Target, an isochorismatase family protein from Oenococcus oeni: MSEALIVIDMQNGLEDVYQRKQLINNINKRIDQYRSKRKPLVFLQHIDENMPVFSREWSLFDDLHNQATDRYFNKYRPDSFYQTGLESFLKLNKISSIELCGAQTEYCVDTTIRAAFLSGLSNLGSKRWIFHL

Starting design, a 72-residue minibinder: DEDDVVSPMVELEAGRDKNGNLYLDAIIHYETKSGEEKTFQYIEFNPEEVSAEVVIDFFHLAMEKHKEYLRQ

Predicted starting complex, target first:
């Protein structure tokens, strides 16, 4: 278990996600574990032509265990950190260890690794990223 | 084995060791139904020589192997 859980793109517009119910159940177990330990929960919601902000498609799956008091960021690109506020939130809360899960986690691996190299590995301090595949 | 419900995880760790040397480690592991973590693969990259593309290629290859395993 990391210092925070980041849940990516669990939105209605992605209804053809492979084994959607099983994915939601697995992620809800992680959400419940982090909530029981009072650790931060962050939800990222992608916006594009098929999932405009405030639409049904943009909204999180109905059976996801998110709460109104959790932290939410919108994103316009596959990169979870690009202009989303997530990096600033992590720095402000001194979070250096995160777990990432959700739809299309493979793509998040690419962008996270590239961002780390662009920032310079020597500049990161101690960082730990756990990706659920 | 179907009795081992696996949650495949890919971990990337970066930082400085106690001697101040930069490290970059990648770990592929599974979490079983009982909550035990089992390591599938562990790699220590040389952060002064490795590129982002090499690290990404490692993760993609590992993900494809895990997808094949889960399909069986």
């Amino acid at each position: 278990m990391s210092e925070a859980l980041i849940v990516i793109d669990m939105q209605n517009g992605l209804e053809d996600v492979y084994q959607r119910k099983q994915l939601i159940n697995n992620i809800n177990k992680r959400i419940d574990q982090y909530r029981s330990k009072r650790k931060p929960l962050v939800f990222l919601q992608h916006i594009d032509e098929n999932m405009p902000v405030f639409s049904r498609e943009w909204s999180l799956f109905d059976d996801l265990h998110n709460q109104a008091t959790d932290r939410y960021f919108n994103k316009y690109r596959p990169d979870s950190f690009y202009q989303t506020g997530l990096e600033s939130f992590l720095k402000l809360n001194k979070i250096s260890s995160i777990e990432l899960c959700g739809a299309q986690t493979e793509y998040c691996v690419d962008t996270t690794i590239r961002a780390a190299f662009l920032s310079g590995l020597s500049n990161l301090g101690s960082k730990r990223w756990i990706f659920h595949l | 084995d179907e009795d081992d419900v696996v949650s495949p995880m890919v971990e990337l760790e970066a930082g400085r060791d106690k001697n101040g040397n930069l490290y970059l480690d990648a770990i592929i592991h599974y979490e079983t139904k009982s909550g035990e973590e089992k390591t599938f693969q562990y790699i220590e990259f040389n952060p002064e020589e490795v590129s982002a593309e090499v690290v990404i290629d490692f993760f993609h290859l590992a993900m494809e192997k895990h997808k094949e395993y889960l399909r069986q």

The site has two parts. The binder's first strand pairs with target residues K127 to L133 through backbone hydrogen bonds. The binder's helix lies against a target helix, meeting nonpolar V109, I113 and F117 and charged D110 and R114.

The structures and binding outcomes described here all come from computation, not measurement. Each mutant is built from, and compared with, the best design so far, called the template. All mutations are in the binder, and residues numbered above 100 always belong to the target.

## Mutant 1

Problem: What follows from changing P to L at position 8, P to L at position 47 and K to R at position 67?

Solution: Predicted binding is stronger, and this becomes the template. Loop residue L47 rests against target F117, whereas proline only grazed L121. Strand position 8 keeps its backbone bond to L133, and helix position 67 its salt bridge to E106, although binder E13 loses its bridge to R128. The new nonpolar contact may help, but no mutation can take sole credit.

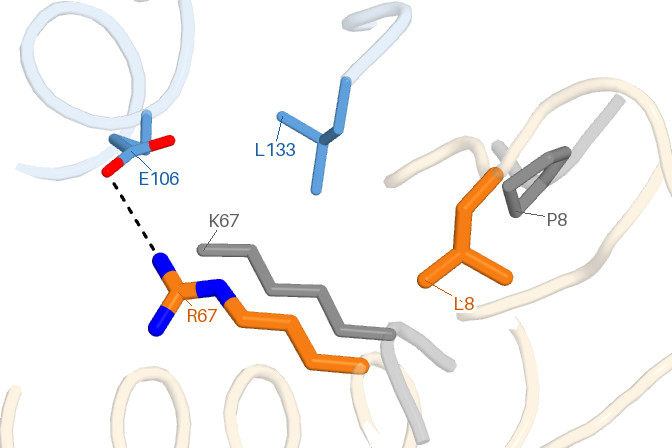
P to L at position 8 and K to R at position 67, with old side chains gray, new ones orange, and target E106 and L133 blue. The close-ups each come from a single predicted structure, whose polar contacts are dashed; the text follows the consensus of the predictions, so the two can differ.

## Mutant 2

Problem: How does the binder fare with L to P at position 12 and E to L at position 53?

Solution: The modelled interaction gets far weaker, with no reliable placement on the target. In the template, strand residue L12 bonds to the backbone of W129, and helix residue E53 pairs with R114. Proline lacks an amide hydrogen for strand pairing and leucine lacks a charge, so both interactions may suffer.

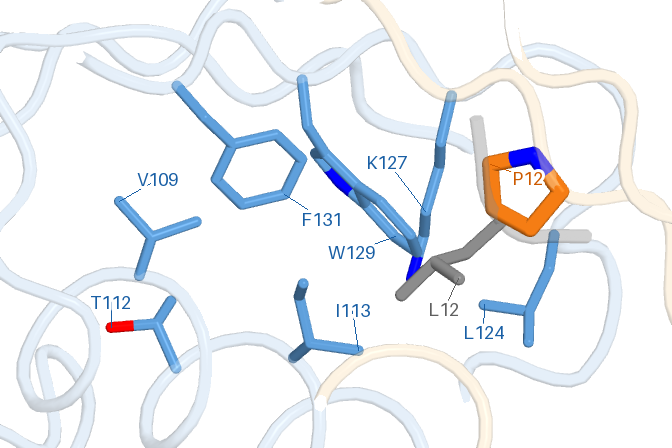
L to P at position 12, near target I113, W129 and F131.

## Mutant 3

Problem: What about L to K at position 12 with V to T at position 50?

Solution: Predicted binding is much weaker, and the bound arrangement is uncertain. L12 had nestled against target W129 and F131, and loop residue V50 against F117. A charged lysine and a polar threonine probably suit these aromatic surfaces poorly.

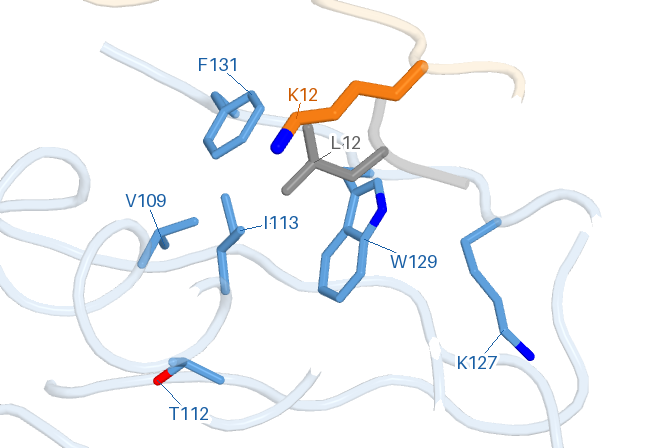
L to K at position 12, among target I113, W129 and F131.

## Mutant 4

Problem: What is the effect of A to Y at position 14 and H to R at position 60?

Solution: The result is far weaker predicted binding, without a dependable pose. Strand residue A14 had bonded to the K127 backbone beside W129, where tyrosine may not fit. In the helix, arginine complements the charge of D110 but may not reproduce histidine's hydrogen bond to it.

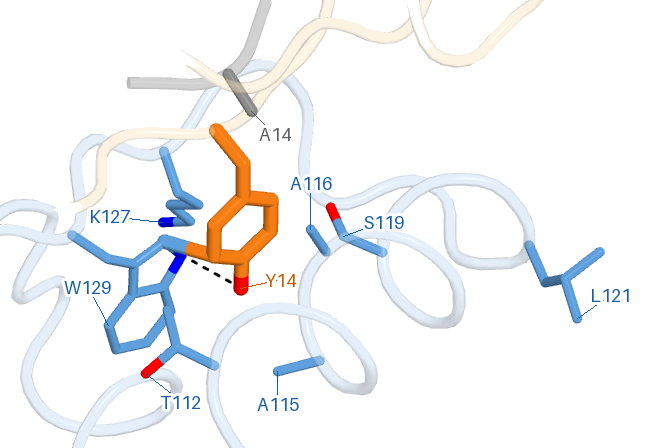
A to Y at position 14, near target A116, K127 and W129.

## Mutant 5

Problem: How do L to N at position 12 and E to D at position 13 affect the design?

Solution: They make the modelled interaction much weaker and leave its geometry unresolved. Strand residue E13 had only brushed K127 and R128, so losing leucine's contact with W129 and F131 seems the likelier cause. Both new residues also tend to form strands poorly.

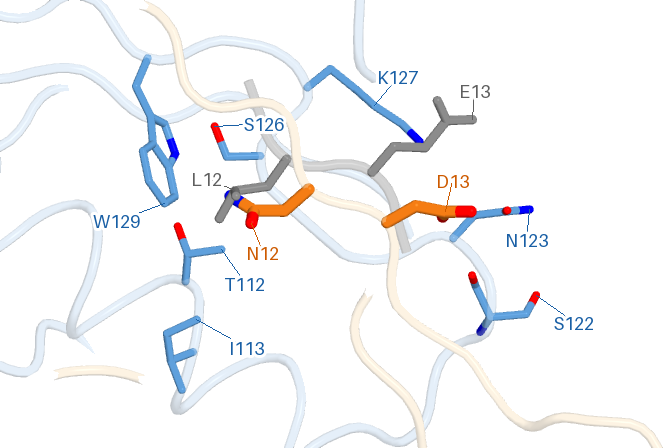
L to N at position 12 and E to D at position 13, near target I113, K127 and W129.

## Mutant 6

Problem: What happens with V to T at position 10 and A to S at position 52?

Solution: Predicted binding is weaker, and the binder's placement is doubtful. Strand residue V10 had lain against F131 and bonded to its backbone, while helix residue A52 touched F117. Both mutations roughly preserve size but add hydroxyl groups, which may be costly to bury beside aromatic rings.

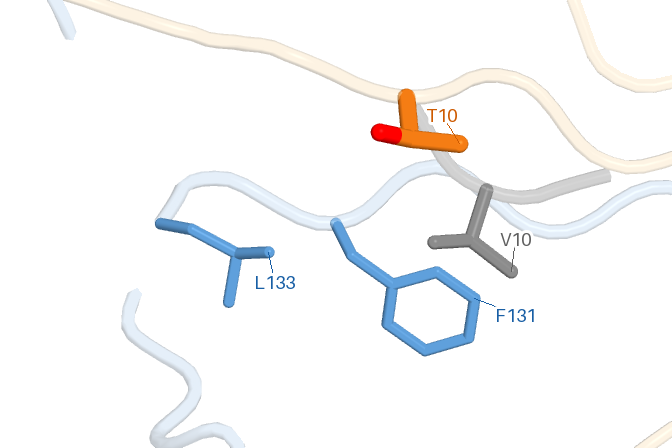
V to T at position 10, beside target F131 and L133.

## Mutant 7

Problem: Where do L to F at position 24 and E to D at position 31 lead?

Solution: The modelled interaction gets weaker, with no trustworthy pose. In the binder's second strand, L24 had lightly touched I113, and E31 had formed a salt bridge with the target's R30. Phenylalanine may crowd its surroundings, or the shorter aspartate may not reach its partner.

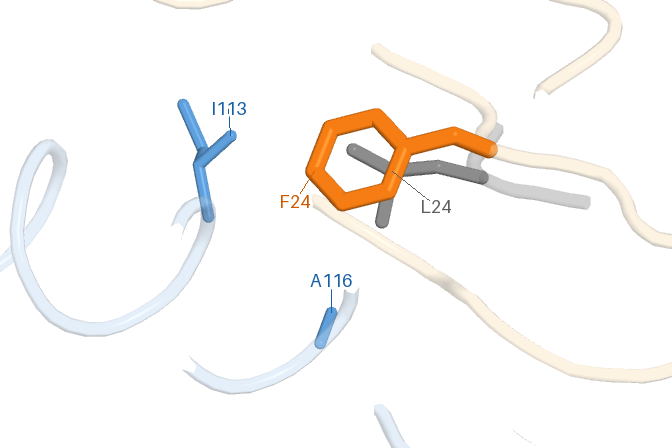
L to F at position 24, near target I113 and A116.

## Mutant 8

Problem: What comes of L to P at position 47, restoring the original residue, together with V to F at position 50?

Solution: Predicted binding is far stronger, making this the new template. In the loop, P47 has no lasting target contact, and F50 only skims F117, N123 and G125, although both earlier residues rested on F117. Elsewhere, binder M9, L12 and E13 gain contacts with I130, I113 and R128 respectively, while E11 loses its salt bridge to R128. The loop contacts alone do not explain the gain; the strand may be settling more favorably.

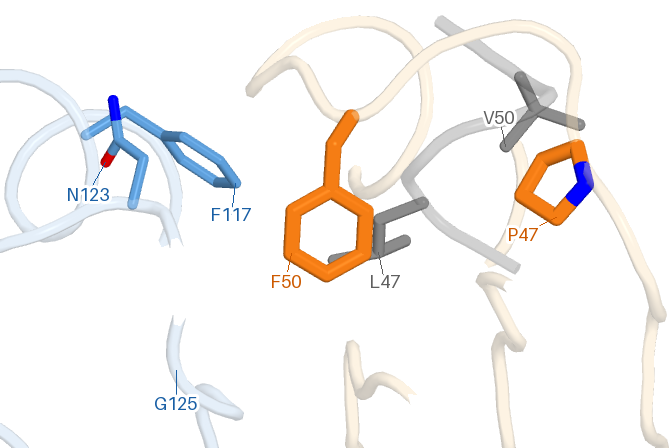
V to F at position 50 and L to P at position 47, with the old binder overlaid on the new pose near target F117, N123 and G125.

## Mutant 9

Problem: How does the design respond to Y to W at position 30 and I to V at position 43?

Solution: The modelled interaction gets stronger, and both mutations join the template. These positions, in the binder's second and third strands, make no persistent target contact before or after. Binder L8 gains contact with L133, so the effect may be indirect, through the binder's own packing.

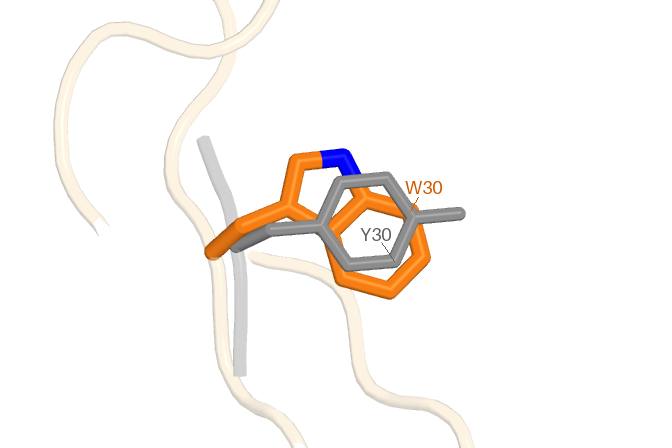
Y to W at position 30, with no target residue close enough to draw.

## Mutant 10

Problem: What do V to W at position 10 and E to D at position 13 do?

Solution: Predicted binding becomes much weaker, and no clear pose emerges. V10 had bonded to the F131 backbone, and E13 had leaned on R128. Bulky tryptophan could push the paired strands apart, while aspartate offers less reach than glutamate.

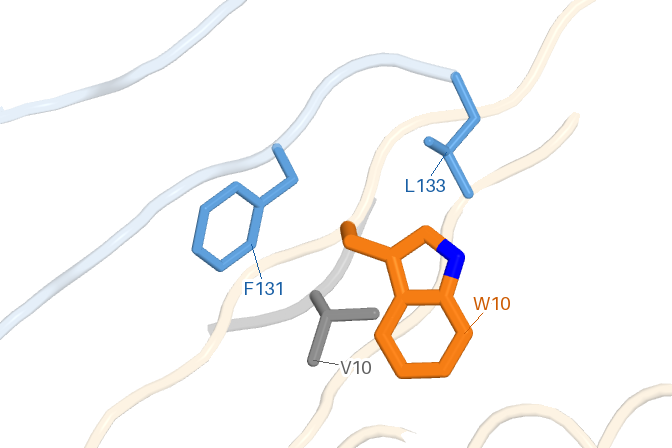
V to W at position 10, beside target F131 and L133.

## Mutant 11

Problem: What results from L to V at position 8, A to P at position 52 and F to H at position 59?

Solution: The modelled interaction is far weaker, its arrangement unsettled. L8 had touched L133, A52 had met R114 and F117, and helix residue F59 had covered V109 and L133. Valine and histidine offer less nonpolar surface, and proline may alter the start of the helix.

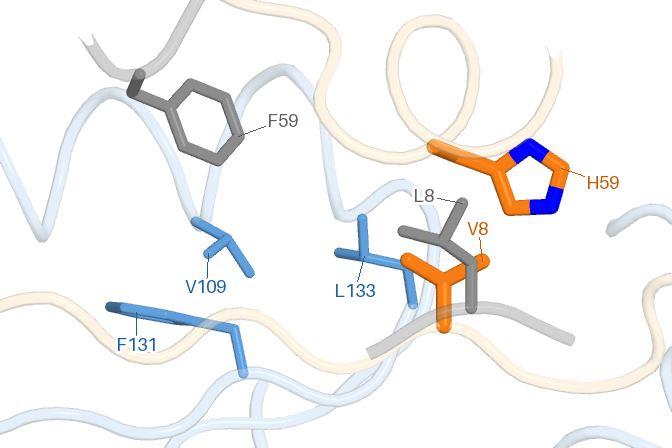
L to V at position 8 and F to H at position 59, near target V109, F131 and L133.

## Mutant 12

Problem: How does L to F at position 12 combine with E to P at position 53?

Solution: Much weaker predicted binding follows, without a credible placement. L12 had fitted against I113 and W129, where phenylalanine may be too large despite being nonpolar. Proline also removes the charge that paired with R114, so either mutation could be responsible.

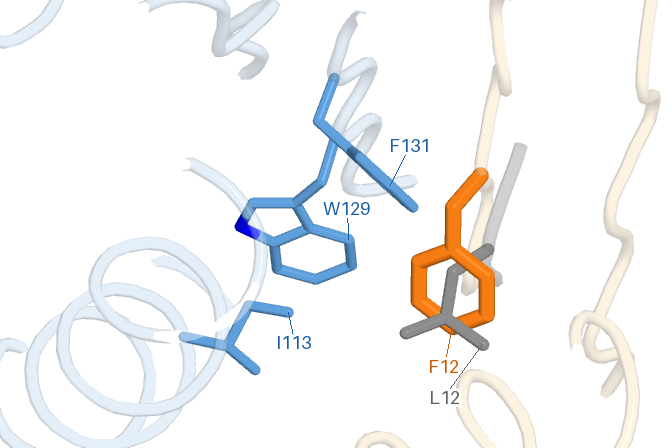
L to F at position 12, among target I113, W129 and F131.

## Mutant 13

Problem: What happens with S to D at position 34, P to L at position 47 and F to V at position 50?

Solution: Predicted binding is far weaker, and the binder shifts. Loop position 34 still has no regular target contact. L47 gains A116 and F117, but V50 only grazes F117, on which the template's F50 rests. Binder M9, L12 and E13 lose the contacts gained in mutant 8. This reversal suggests that P47 and F50 together help seat the strand, though D34 may also matter.

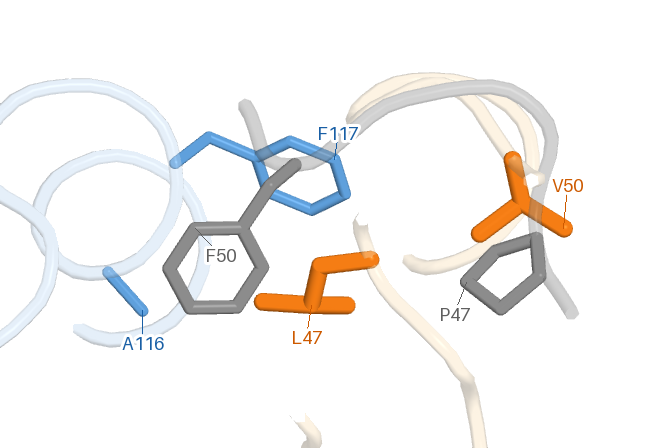
F to V at position 50 and P to L at position 47, with the old binder overlaid on the new pose near target A116 and F117.

## Mutant 14

Problem: What is the outcome of V to I at position 10 and F to H at position 50?

Solution: The modelled interaction gets much weaker, and the pose is unreliable. Histidine is more polar than phenylalanine and may be a poorer partner for F117. Isoleucine suits strands, but its extra bulk might disturb the pairing with F131.

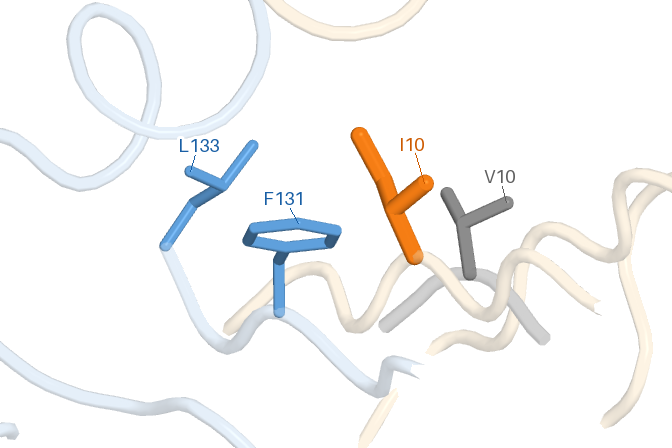
V to I at position 10, beside target F131 and L133.

## Mutant 15

Problem: How about A to V at position 14, R to L at position 16 and S to A at position 51?

Solution: Binding is predicted to be far weaker, with no well-defined complex. Strand residue R16 and loop residue S51 had only glancing contacts, with S126 and F117 respectively. A14 sat directly against W129, so crowding by branched valine is a plausible cause.

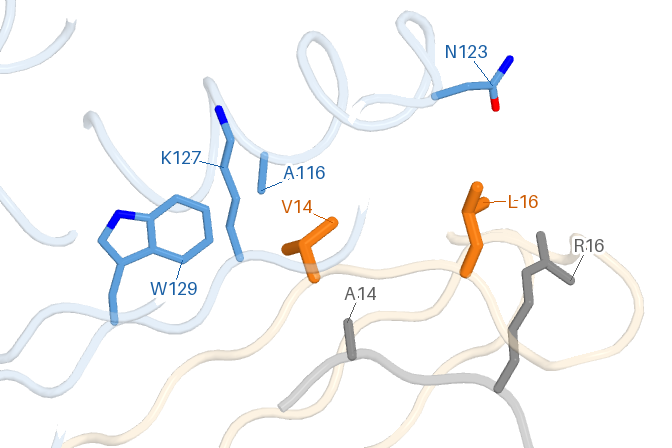
A to V at position 14 and R to L at position 16, near target A116, N123, K127 and W129.

## Mutant 16

Problem: What follows from V to Y at position 10 and E to V at position 53?

Solution: The pair makes predicted binding much weaker and the docking uncertain. Tyrosine may obstruct the backbone bond to F131, while valine cannot form the salt bridge to R114 and is less suited to a helix.

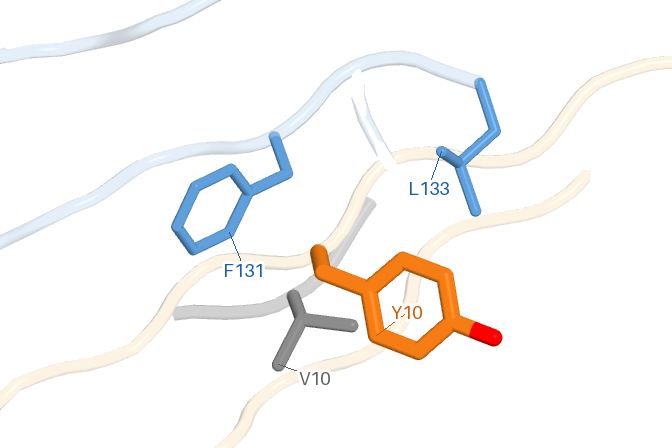
V to Y at position 10, beside target F131 and L133.

## Mutant 17

Problem: How do M to F at position 9 and I to W at position 56 fare?

Solution: The modelled interaction becomes far weaker, with no convincing pose. Strand residue M9 had lain across I130 and H132, and helix residue I56 among D110, I113 and R114. Rigid aromatic rings may not fit the spaces these side chains filled.

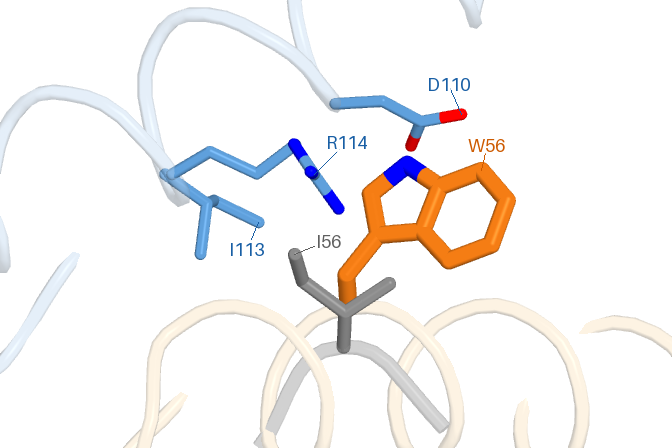
I to W at position 56, among target D110, I113 and R114.

## Mutant 18

Problem: What does V to W at position 10 do alongside S to H at position 51?

Solution: Predicted binding is much weaker, and the binder cannot be placed reliably. S51 had only brushed F117, whereas V10 paired with F131. Tryptophan also appears here in mutant 10, suggesting that its bulk disrupts strand pairing, although it is never tested alone.

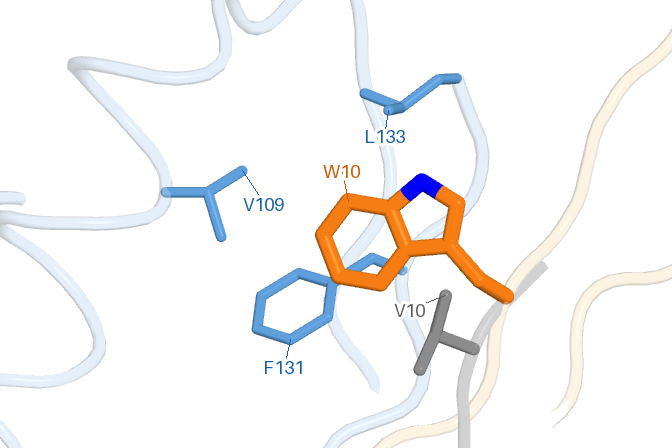
V to W at position 10, near target V109, F131 and L133.

## What this target wants

The best design is mutant 9: DEDDVVSLMVELEAGRDKNGNLYLDAIIHWETKSGEEKTFQYVEFNPEEFSAEVVIDFFHLAMEKHREYLRQ

It differs from the start by carrying L8, W30, V43, F50 and R67, and has far stronger predicted binding with a confidently modelled interface.

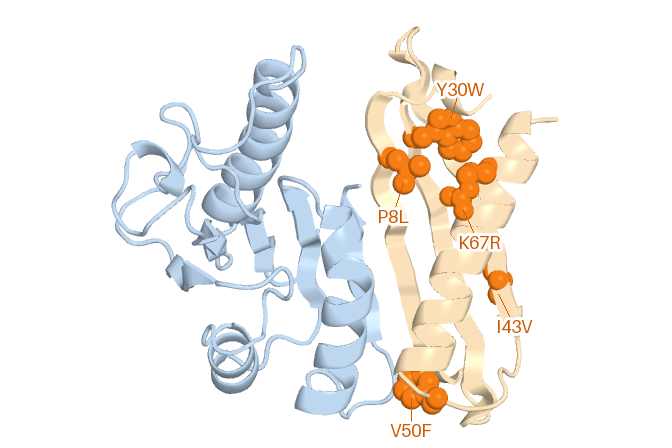
The whole final complex, with the target pale blue, the binder pale orange and side chains that differ from the start as orange spheres.

The predictions favor a binder strand whose positions 8, 10, 12 and 14 bond to the backbones of target L133, F131, W129 and K127. Its preferred side chains are nonpolar and closely sized: valine at 10, leucine at 12 and alanine at 14, with flexible M9 across I130 and H132.

On the binder helix, they favor small A52 beside F117, and nonpolar V55, I56, F59 and M63 over the surface formed by V109, I113, F117 and L133. Acidic E53 pairs with R114, and H60 hydrogen bonds to D110. In the loop, they favor P47 together with aromatic F50 near F117.

Because the mutations come in groups, these individual preferences are inferences. Taken together, the predictions argue against extra bulk at positions 9, 10, 12, 14 and 56, polar replacements at nonpolar contacts, loss of the charge at 53, and proline in the pairing strand or the helix.